# Designing a helical minibinder against Acidianus UreE

The chemical problem at this site is its mixed character. Arginines and a glutamate lie close to exposed methionines, a histidine and a largely nonpolar C-terminal tail, so one small binder has to accommodate charge, hydrocarbon and free backbone groups together. The target is a UreE urease accessory N-terminal domain-containing protein from Acidianus, possibly represented here by a single domain.

Target sequence: MKLIKKVGNEKELGTNNVTIVYADRQCFERLRCKIITEDGKEIIVNLRGISLNDGDIFETDEGKLVLIKRKPEEVIAFSLNDLSEAFKLGFELGNMHMRVMLRNNEVIIPTDMGKELLLEKLKEYKPYTKKEVFIPNLEPTVVMINF

Starting binder, 94 residues: DDDDDDDDDEKELLKVLLDIIRERLKDDPELVEAFEKMIENGASADDVLDAFWFVQRYVFRYSDDDELVERLSKVRAEIYEAYFAWEERARRRR

Folding the sequences together gives this model.
Amino acid sequence: MKLIKKVGNEKELGTNNVTIVYADRQCFERLRCKIITEDGKEIIVNLRGISLNDGDIFETDEGKLVLIKRKPEEVIAFSLNDLSEAFKLGFELGNMHMRVMLRNNEVIIPTDMGKELLLEKLKEYKPYTKKEVFIPNLEPTVVMINF
Amino acid sequence: DDDDDDDDDEKELLKVLLDIIRERLKDDPELVEAFEKMIENGASADDVLDAFWFVQRYVFRYSDDDELVERLSKVRAEIYEAYFAWEERARRRR
Repeated sequence: MKLIKKVGNEKELGTNNVTIVYADRQCFERLRCKIITEDGKEIIVNLRGISLNDGDIFETDEGKLVLIKRKPEEVIAFSLNDLSEAFKLGFELGNMHMRVMLRNNEVIIPTDMGKELLLEKLKEYKPYTKKEVFIPNLEPTVVMINF
Repeated sequence: DDDDDDDDDEKELLKVLLDIIRERLKDDPELVEAFEKMIENGASADDVLDAFWFVQRYVFRYSDDDELVERLSKVRAEIYEAYFAWEERARRRR
């Protein structure tokens, strides 16, 4: 089945008679993905001009309501202890073009580049892993380059 | 001299980076050609990493080619691994 229109968000609407599905971060960022439900059905996401946010409810071409939630992923986290340590970590993450979620004295990064590579490279900052809904709020700055 | 060794090390890194790009993106010859030309024109390893990140973000955001998105993700891991190994060697030589 295919998503055809956004009808609202769980924060504003009741969640009666909705199917809840969890989608990867790539789905929310690209607005193009295929979600496989627990019963093996396919939900096709191909949205143009329509945003997709955590908790959004969509009507499908089969007349069903689907509530789309962000799926947690494995991340690497660092606890911020002092200004000098935070500055050094930020500098290293910037040099790697790392996307970052800064939250509650934690610096959180995704593992797309390679979990073990990142853990070894950044070991002096005492990284730890956990499952988290990763929503970056700091992005590297890069000058536009024409090829 | 040590300066000559550093120049040779970066030229060797650029060869490794380009080999990774050529092998992993062989189905994307326009991208391969773009990186080849920037290296021929004197780009540094840092320039190549910056350009690669920019290309990856544009393809991720705007391209319909899901296989290219996946290929670029794998290439990122390989080129940064090569860059970190080179950076570590350069630091130990000083």

All structures here are computer models, and effects on binding are predicted by scoring their interfaces, not measured. In each step a script mutates the binder, and the variant is compared with the parent, meaning the best design so far.

## Helix 3 and helix 4

Step 1 makes p.Ala45Ser + p.Asp46Gln + p.Leu49Phe in helix 3, and ranks worse. In the parent, binder Ala45 and Asp46 have no consistent partner, while Leu49 only grazes target His97. The variant cannot be placed reliably on the target, and the sparse original contacts do not explain why.

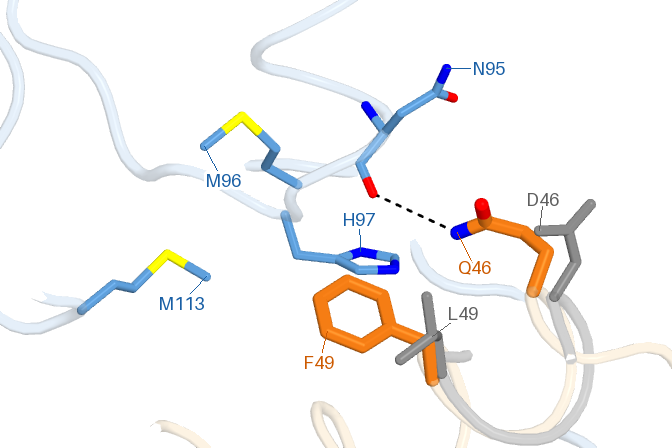
Binder p.Leu49Phe and p.Asp46Gln near target Asn95, Met96, His97 and Met113, with old side chains gray, new ones orange and target residues blue. In every panel, a dashed line is a polar contact in that particular model; the text counts only contacts that most of the models share.

In step 2, p.Arg57Tyr + p.Phe84Glu is disfavored by the calculation. The first mutation removes a positive charge in helix 3 that sits near target Arg99. The second puts a carboxylate in helix 4, where a ring lay against target Met96, Met113, Leu117 and Lys121. No dependable pose emerges. Burying a charge in that mostly nonpolar patch plausibly costs more than any relief of repulsion returns.

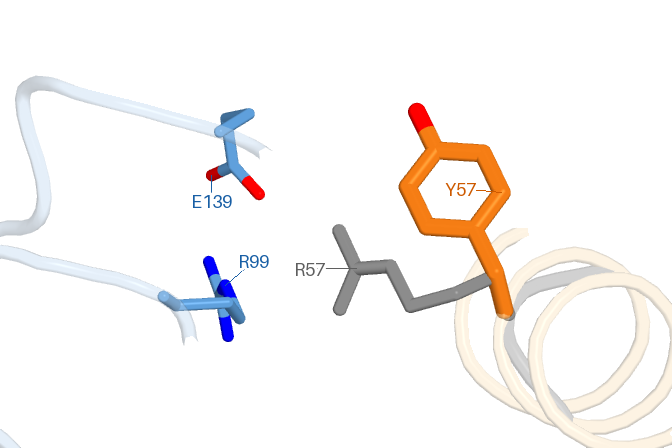
Binder p.Arg57Tyr, laid onto the parent's pose, with target Arg99 and Glu139.

Computed binding goes down in step 3, p.Ala51Pro + p.Asp64Gly. The parent's Ala51 rests on target Phe147, and Asp64, in the loop between helices 3 and 4, forms a salt bridge with target Arg32. Proline may distort helix 3, while glycine gives up the charge pair. Either could account for the variant's uncertain placement.

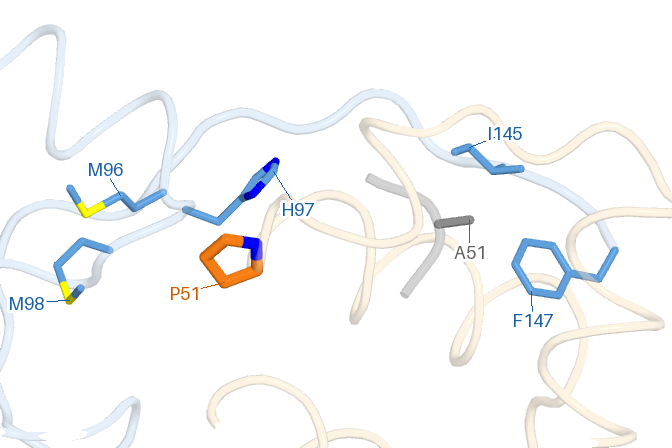
Binder p.Ala51Pro, superposed on the parent's pose, with target Met96, His97, Met98, Ile145 and Phe147.

Step 4, p.Asp66Glu + p.Glu81Asp + p.Phe84Trp, ranks below the parent. These helix 4 mutations lengthen the acid that bridges target Arg30 and Arg32, shorten the one that leans on target Leu117, and enlarge the ring at binder position 84. The model finds no convincing pose. Each keeps its chemical class, which suggests that size and reach matter for at least one.

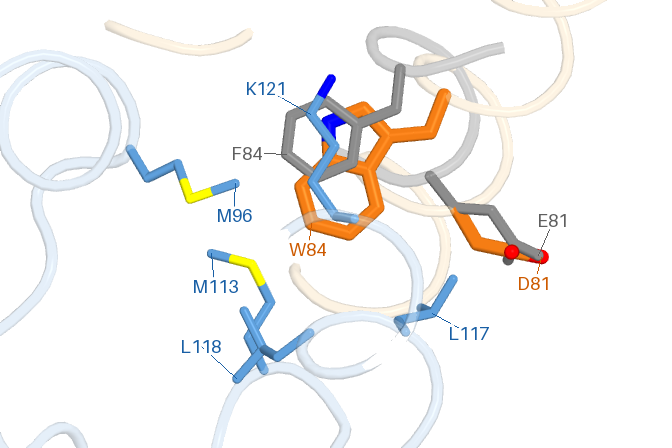
Binder p.Phe84Trp and p.Glu81Asp with target Met96, Met113, Leu117, Leu118 and Lys121.

With p.Phe54Leu + p.Tyr80Phe in step 5, computed binding is essentially unchanged, and the parent stays. Binder position 54 in helix 3 shifts its packing from target Met144 to Val142. Without its hydroxyl, binder residue 80 loses hydrogen bonds to target His97 and the Met96 backbone, but its packing extends to target Leu117, Leu118 and Lys121. Gains and losses appear to cancel.

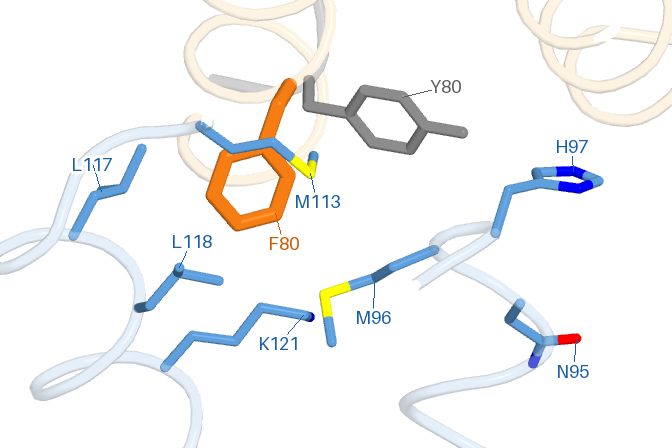
Binder p.Tyr80Phe among target Asn95, Met96, His97, Met113, Leu117, Leu118 and Lys121.

## The arginine side and the methionine patch

Step 6 introduces p.Arg57Glu + p.Asp64Glu, which is favored by the calculation and becomes the parent. Binder Glu57 forms a salt bridge with target Arg99, where two positive charges faced each other before. Binder Glu64 lies against target Arg32 in place of the earlier salt bridge, and binder Tyr80 loses its bond to the target Met96 backbone. The charge reversal is the likelier source of the gain, though it is not tested alone.

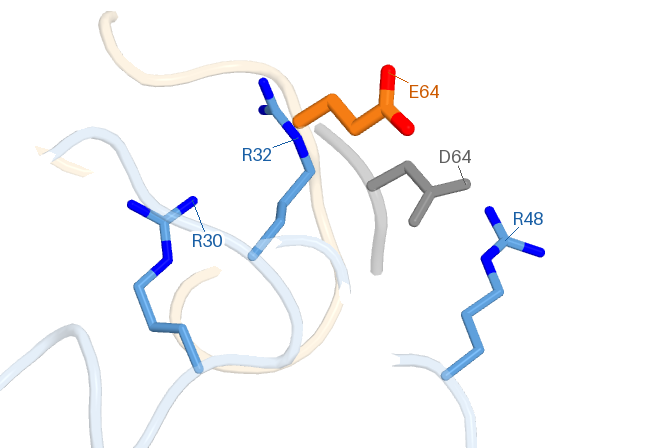
Binder p.Asp64Glu with target Arg30, Arg32 and Arg48.

For step 7, p.Tyr58Asn + p.Phe84Gln, computed binding drops sharply. Binder Tyr58 in helix 3 has no persistent contact in this parent, whereas Phe84 covers target Met96, Leu117 and Lys121. The variant has no trustworthy pose, perhaps because a flexible amide is a poor substitute for a flat hydrophobic ring.

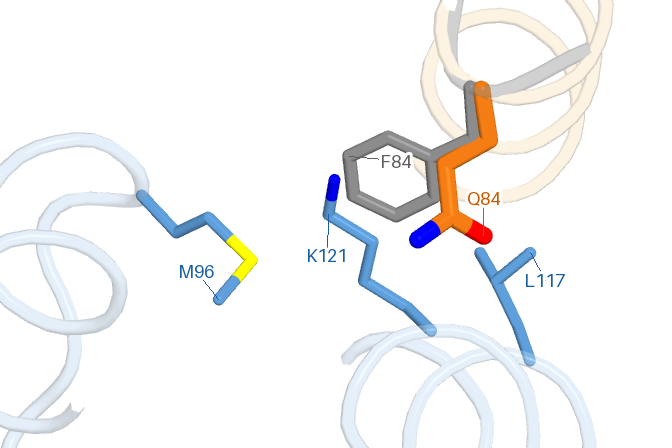
Binder p.Phe84Gln, overlaid on the parent's pose, with target Met96, Leu117 and Lys121.

The pair in step 8, p.Glu57Leu + p.Phe84His, ranks far worse. Leucine cannot keep the salt bridge to target Arg99, and histidine offers target Met96 and Leu117 a smaller, more polar ring. With two contacts altered and the placement unresolved, the cost cannot be divided between them.

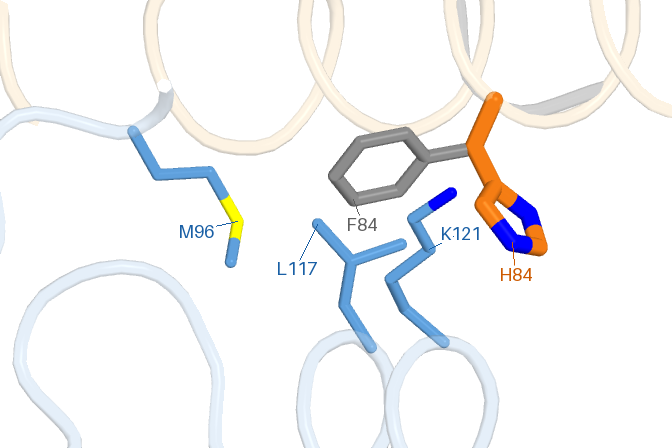
Binder p.Phe84His, placed in the parent's pose, with target Met96, Leu117 and Lys121.

Step 9 combines p.Tyr80Ile + p.Phe84Gln and is strongly disfavored by the calculation. Binder Tyr80, which lies on target Met96 and Met113, is one helical turn from Phe84. Removing both rings probably strips helix 4 of much of its packing surface, and no reliable complex is predicted.

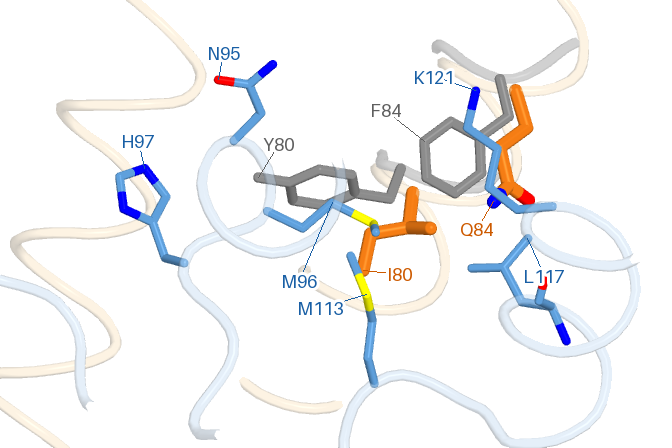
Binder p.Tyr80Ile and p.Phe84Gln, laid onto the parent's pose, with target Asn95, Met96, His97, Met113, Leu117 and Lys121.

## The target's tail and the end of helix 3

Computed binding goes up in step 10 with p.Ala34Leu + p.Phe54Ser, and both mutations carry forward. Binder Leu34 in helix 2 reaches target Phe147, with which the alanine had no stable contact. Binder Ser54 gives up the ring's packing on target Met144, but hydrogen-bonds to the backbone of target Val143 and sits against Ile145. Binder Val55 and Glu57 also gain packing, on target Phe147 and Val142 respectively. A small polar residue may let the tail settle closer while satisfying its exposed backbone.

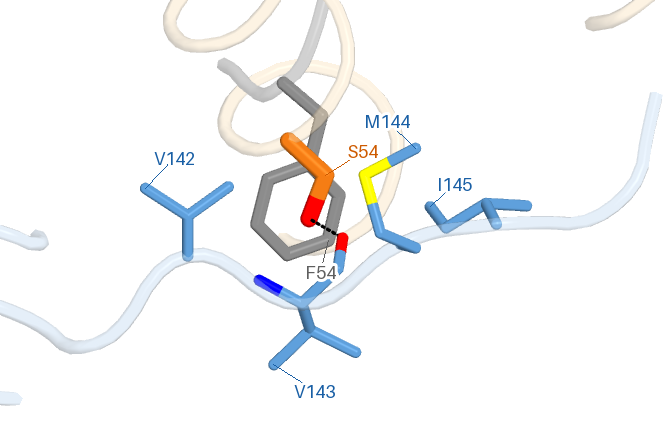
Binder p.Phe54Ser beside target Val142, Val143, Met144 and Ile145.

Step 11, p.Phe60Leu + p.Arg61Pro + p.Phe84Leu, ranks much worse. At the end of helix 3, the parent's Phe60 lies across target Gln26, Glu29 and Arg30, and its Arg61 pairs with target Glu139 while sitting near target Arg99. No credible pose is found. Leucine may underfill the patch that binder Phe84 covers, but the proline and the other lost ring are competing explanations.

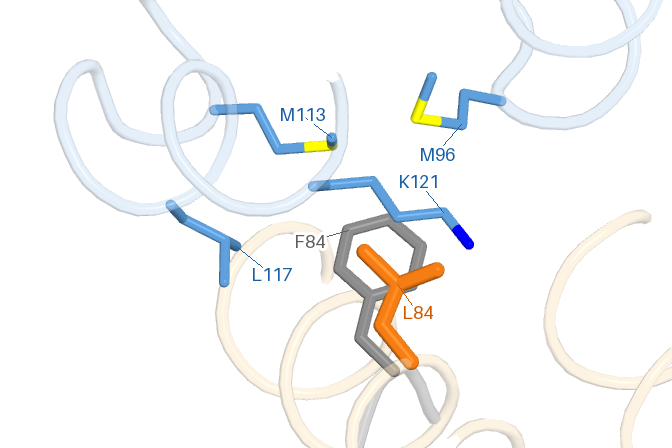
Binder p.Phe84Leu, superposed on the parent's pose, with target Met96, Met113, Leu117 and Lys121.

In step 12, p.Asp46Gln + p.Phe60Lys ranks about level with the parent and is not kept. Binder Gln46 just brushes target Asn95 and His97. Binder Lys60 gains a salt bridge with target Glu29 and still packs on target Glu29 and Arg30. It loses the Gln26 contact and a backbone hydrogen bond to Arg30, however, and brings positive charge near target Arg99. The exchange looks roughly even.

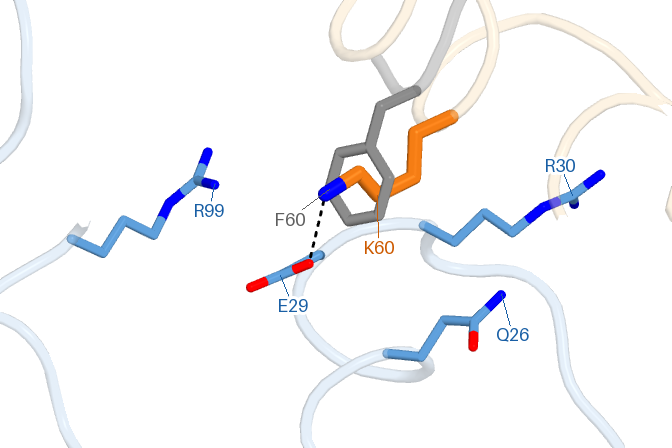
Binder p.Phe60Lys with target Gln26, Glu29, Arg30 and Arg99.

The calculation favors step 13, p.Trp53Phe + p.Tyr58Lys + p.Phe60Lys, which becomes the parent. Binder Phe53 keeps the tryptophan's contacts with target His97 and Pro140 and adds Val142. Binder Lys58 retains the packing that Tyr58 had by now made on target Met144, extends it to Phe147, and hydrogen-bonds to the Ile145 backbone. Lysine suits such a surface, having a hydrocarbon stem and a polar tip. Binder Lys60 again pairs with target Glu29. Since it came with no net gain in step 12, positions 53 and 58 are the likelier contributors.

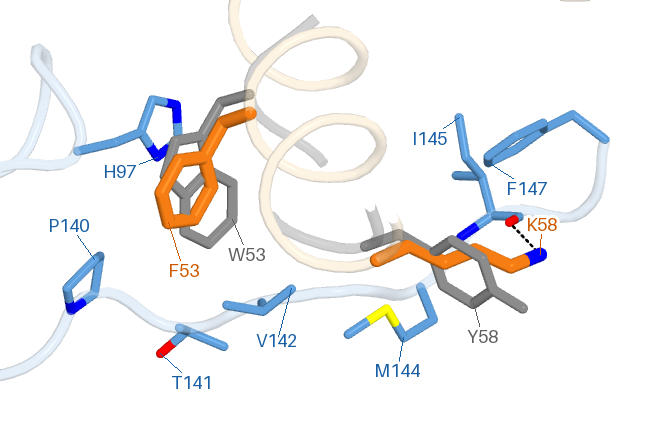
Binder p.Trp53Phe and p.Tyr58Lys with target His97, Pro140, Thr141, Val142, Met144, Ile145 and Phe147.

## The connecting loop and the rim of the site

Step 14 brings p.Glu64Leu + p.Glu70Asp, and computed binding goes down. In the binder's loop, Glu64 only skims target Arg30 and Arg32, whereas Leu64 packs on Arg32 and makes a backbone hydrogen bond with it. Binder position 70 in helix 4 stays marginal to target Gln26. The added contacts do not explain the decline, although losing a negative charge near arginines might.

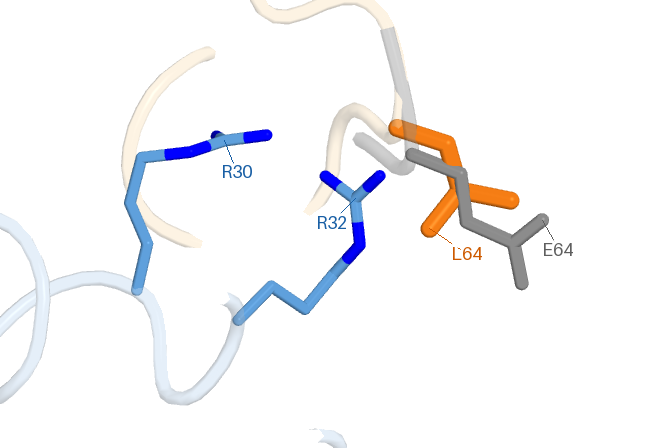
Binder p.Glu64Leu with target Arg30 and Arg32.

Step 15, p.Asp46Gln + p.Leu49Phe, ranks better and is adopted. Binder Gln46 hydrogen-bonds to the backbone of target Asn95, where the aspartate had no regular partner. A longer, neutral amide can donate a bond that a carboxylate cannot. Binder Phe49, like the leucine, only grazes target His97. Both mutations were part of the disfavored step 1, so the difference presumably lies in the changed parent or the absence of p.Ala45Ser.

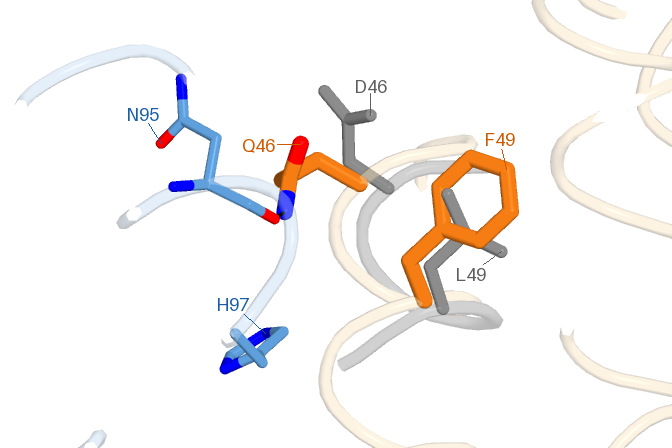
Binder p.Asp46Gln and p.Leu49Phe with target Asn95 and His97.

## Along helix 4

A large fall in computed binding follows p.Asp66Glu + p.Glu70Leu + p.Phe84Glu in step 16. The parent's Asp66 bridges target Arg30 and Arg32, its Glu70 is peripheral, and its Phe84 covers target Met96, Met113, Leu117 and Lys121. The variant's position is left uncertain. As in step 2, an acid in the nonpolar patch is a reasonable suspect, though the longer side chain at binder position 66 may contribute.

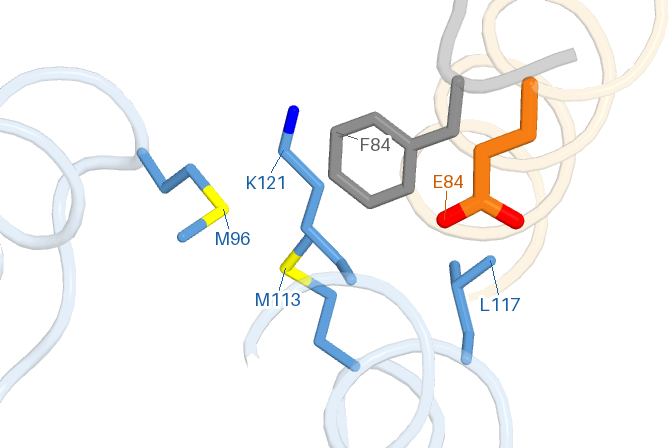
Binder p.Phe84Glu, overlaid on the parent's pose, with target Met96, Met113, Leu117 and Lys121.

In step 17, p.Phe35Val + p.Ala77Pro is heavily disfavored by the calculation. Binder Phe35 in helix 2 has no lasting target contact in this parent, and Ala77 lightly touches target Met113 and Leu117. No reliable pose results. The damage may be internal, from a smaller side chain in helix 2 or a proline in the middle of helix 4.

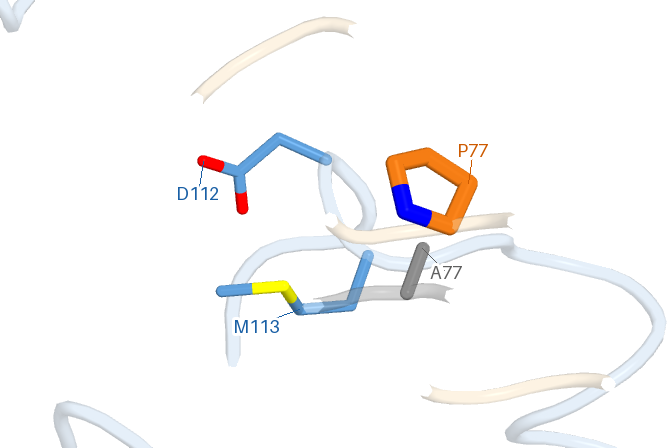
Binder p.Ala77Pro with target Asp112 and Met113.

Step 18, p.Asp5Glu + p.Ala77Pro, ranks far below the parent. Binder position 5 in helix 1 makes no stable contact with either side chain. Binder Pro77 packs on target Met113, but neighboring Arg76 loses its hydrogen bonds to the backbone of target Met96 and His97, and binder Gln46 loses its bond to target Asn95. Added packing from binder Leu34 and Phe49 evidently does not compensate. Proline, shared with step 17, probably disturbs the helix that positions Arg76.

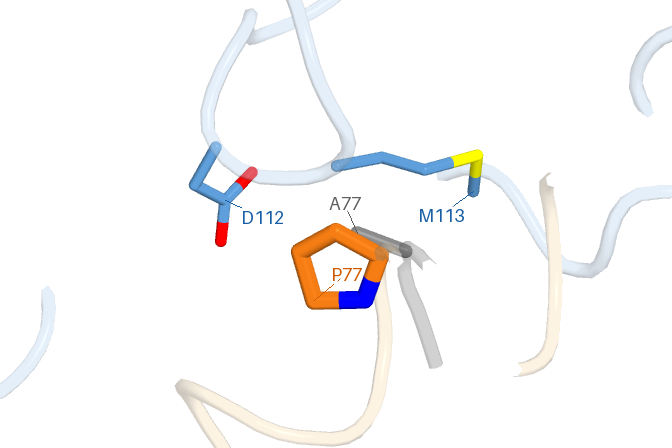
Binder p.Ala77Pro next to target Asp112 and Met113.

## What this target wants from a binder

The best design comes from step 15. It accumulates the mutations of steps 6, 10, 13 and 15, ranks far better than the start, and has a confidently predicted interface.

Final binder: DDDDDDDDDEKELLKVLLDIIRERLKDDPELVELFEKMIENGASAQDVFDAFFSVQEKVKRYSEDDELVERLSKVRAEIYEAYFAWEERARRRR

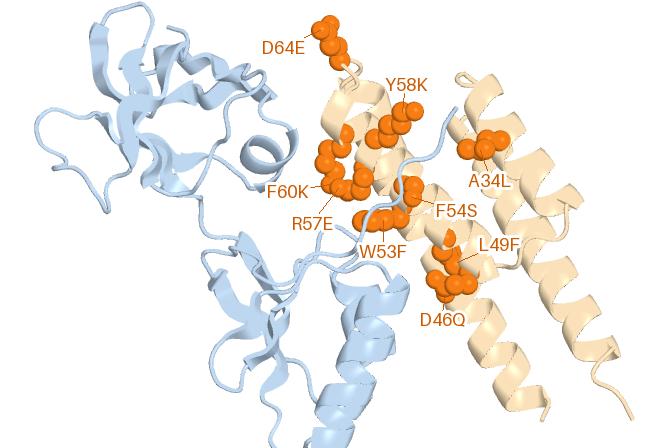
The whole final complex, with the target pale blue, the binder pale orange and side chains that differ from the start as orange spheres.

The predictions favor aromatic rings at binder positions 80 and 84, over the patch formed by target Met96, Met113 and Leu117. Tyrosine and phenylalanine both appear acceptable at 80. Every variant that replaces Phe84 ranks worse, although each also carries other mutations.

Facing the target's arginines, the models favor acids: binder Glu57 for Arg99, Asp66 for Arg30 and Arg32, and Glu64 for Arg48. Binder Lys60 and Glu87 complement target Glu29 and Lys121.

Along the target's tail, the favored arrangement combines packing from binder Leu31, Phe53, Val55 and Val59 with a small Ser54 and a long Lys58, both of which bond to target backbone. Around target Asn95 to His97, it uses hydrogen bonds from binder Gln46, Asp50 and Arg76.

The predictions argue against prolines within helices 3 and 4, polar or resized replacements for binder Phe84, and removing acids near the target's arginines.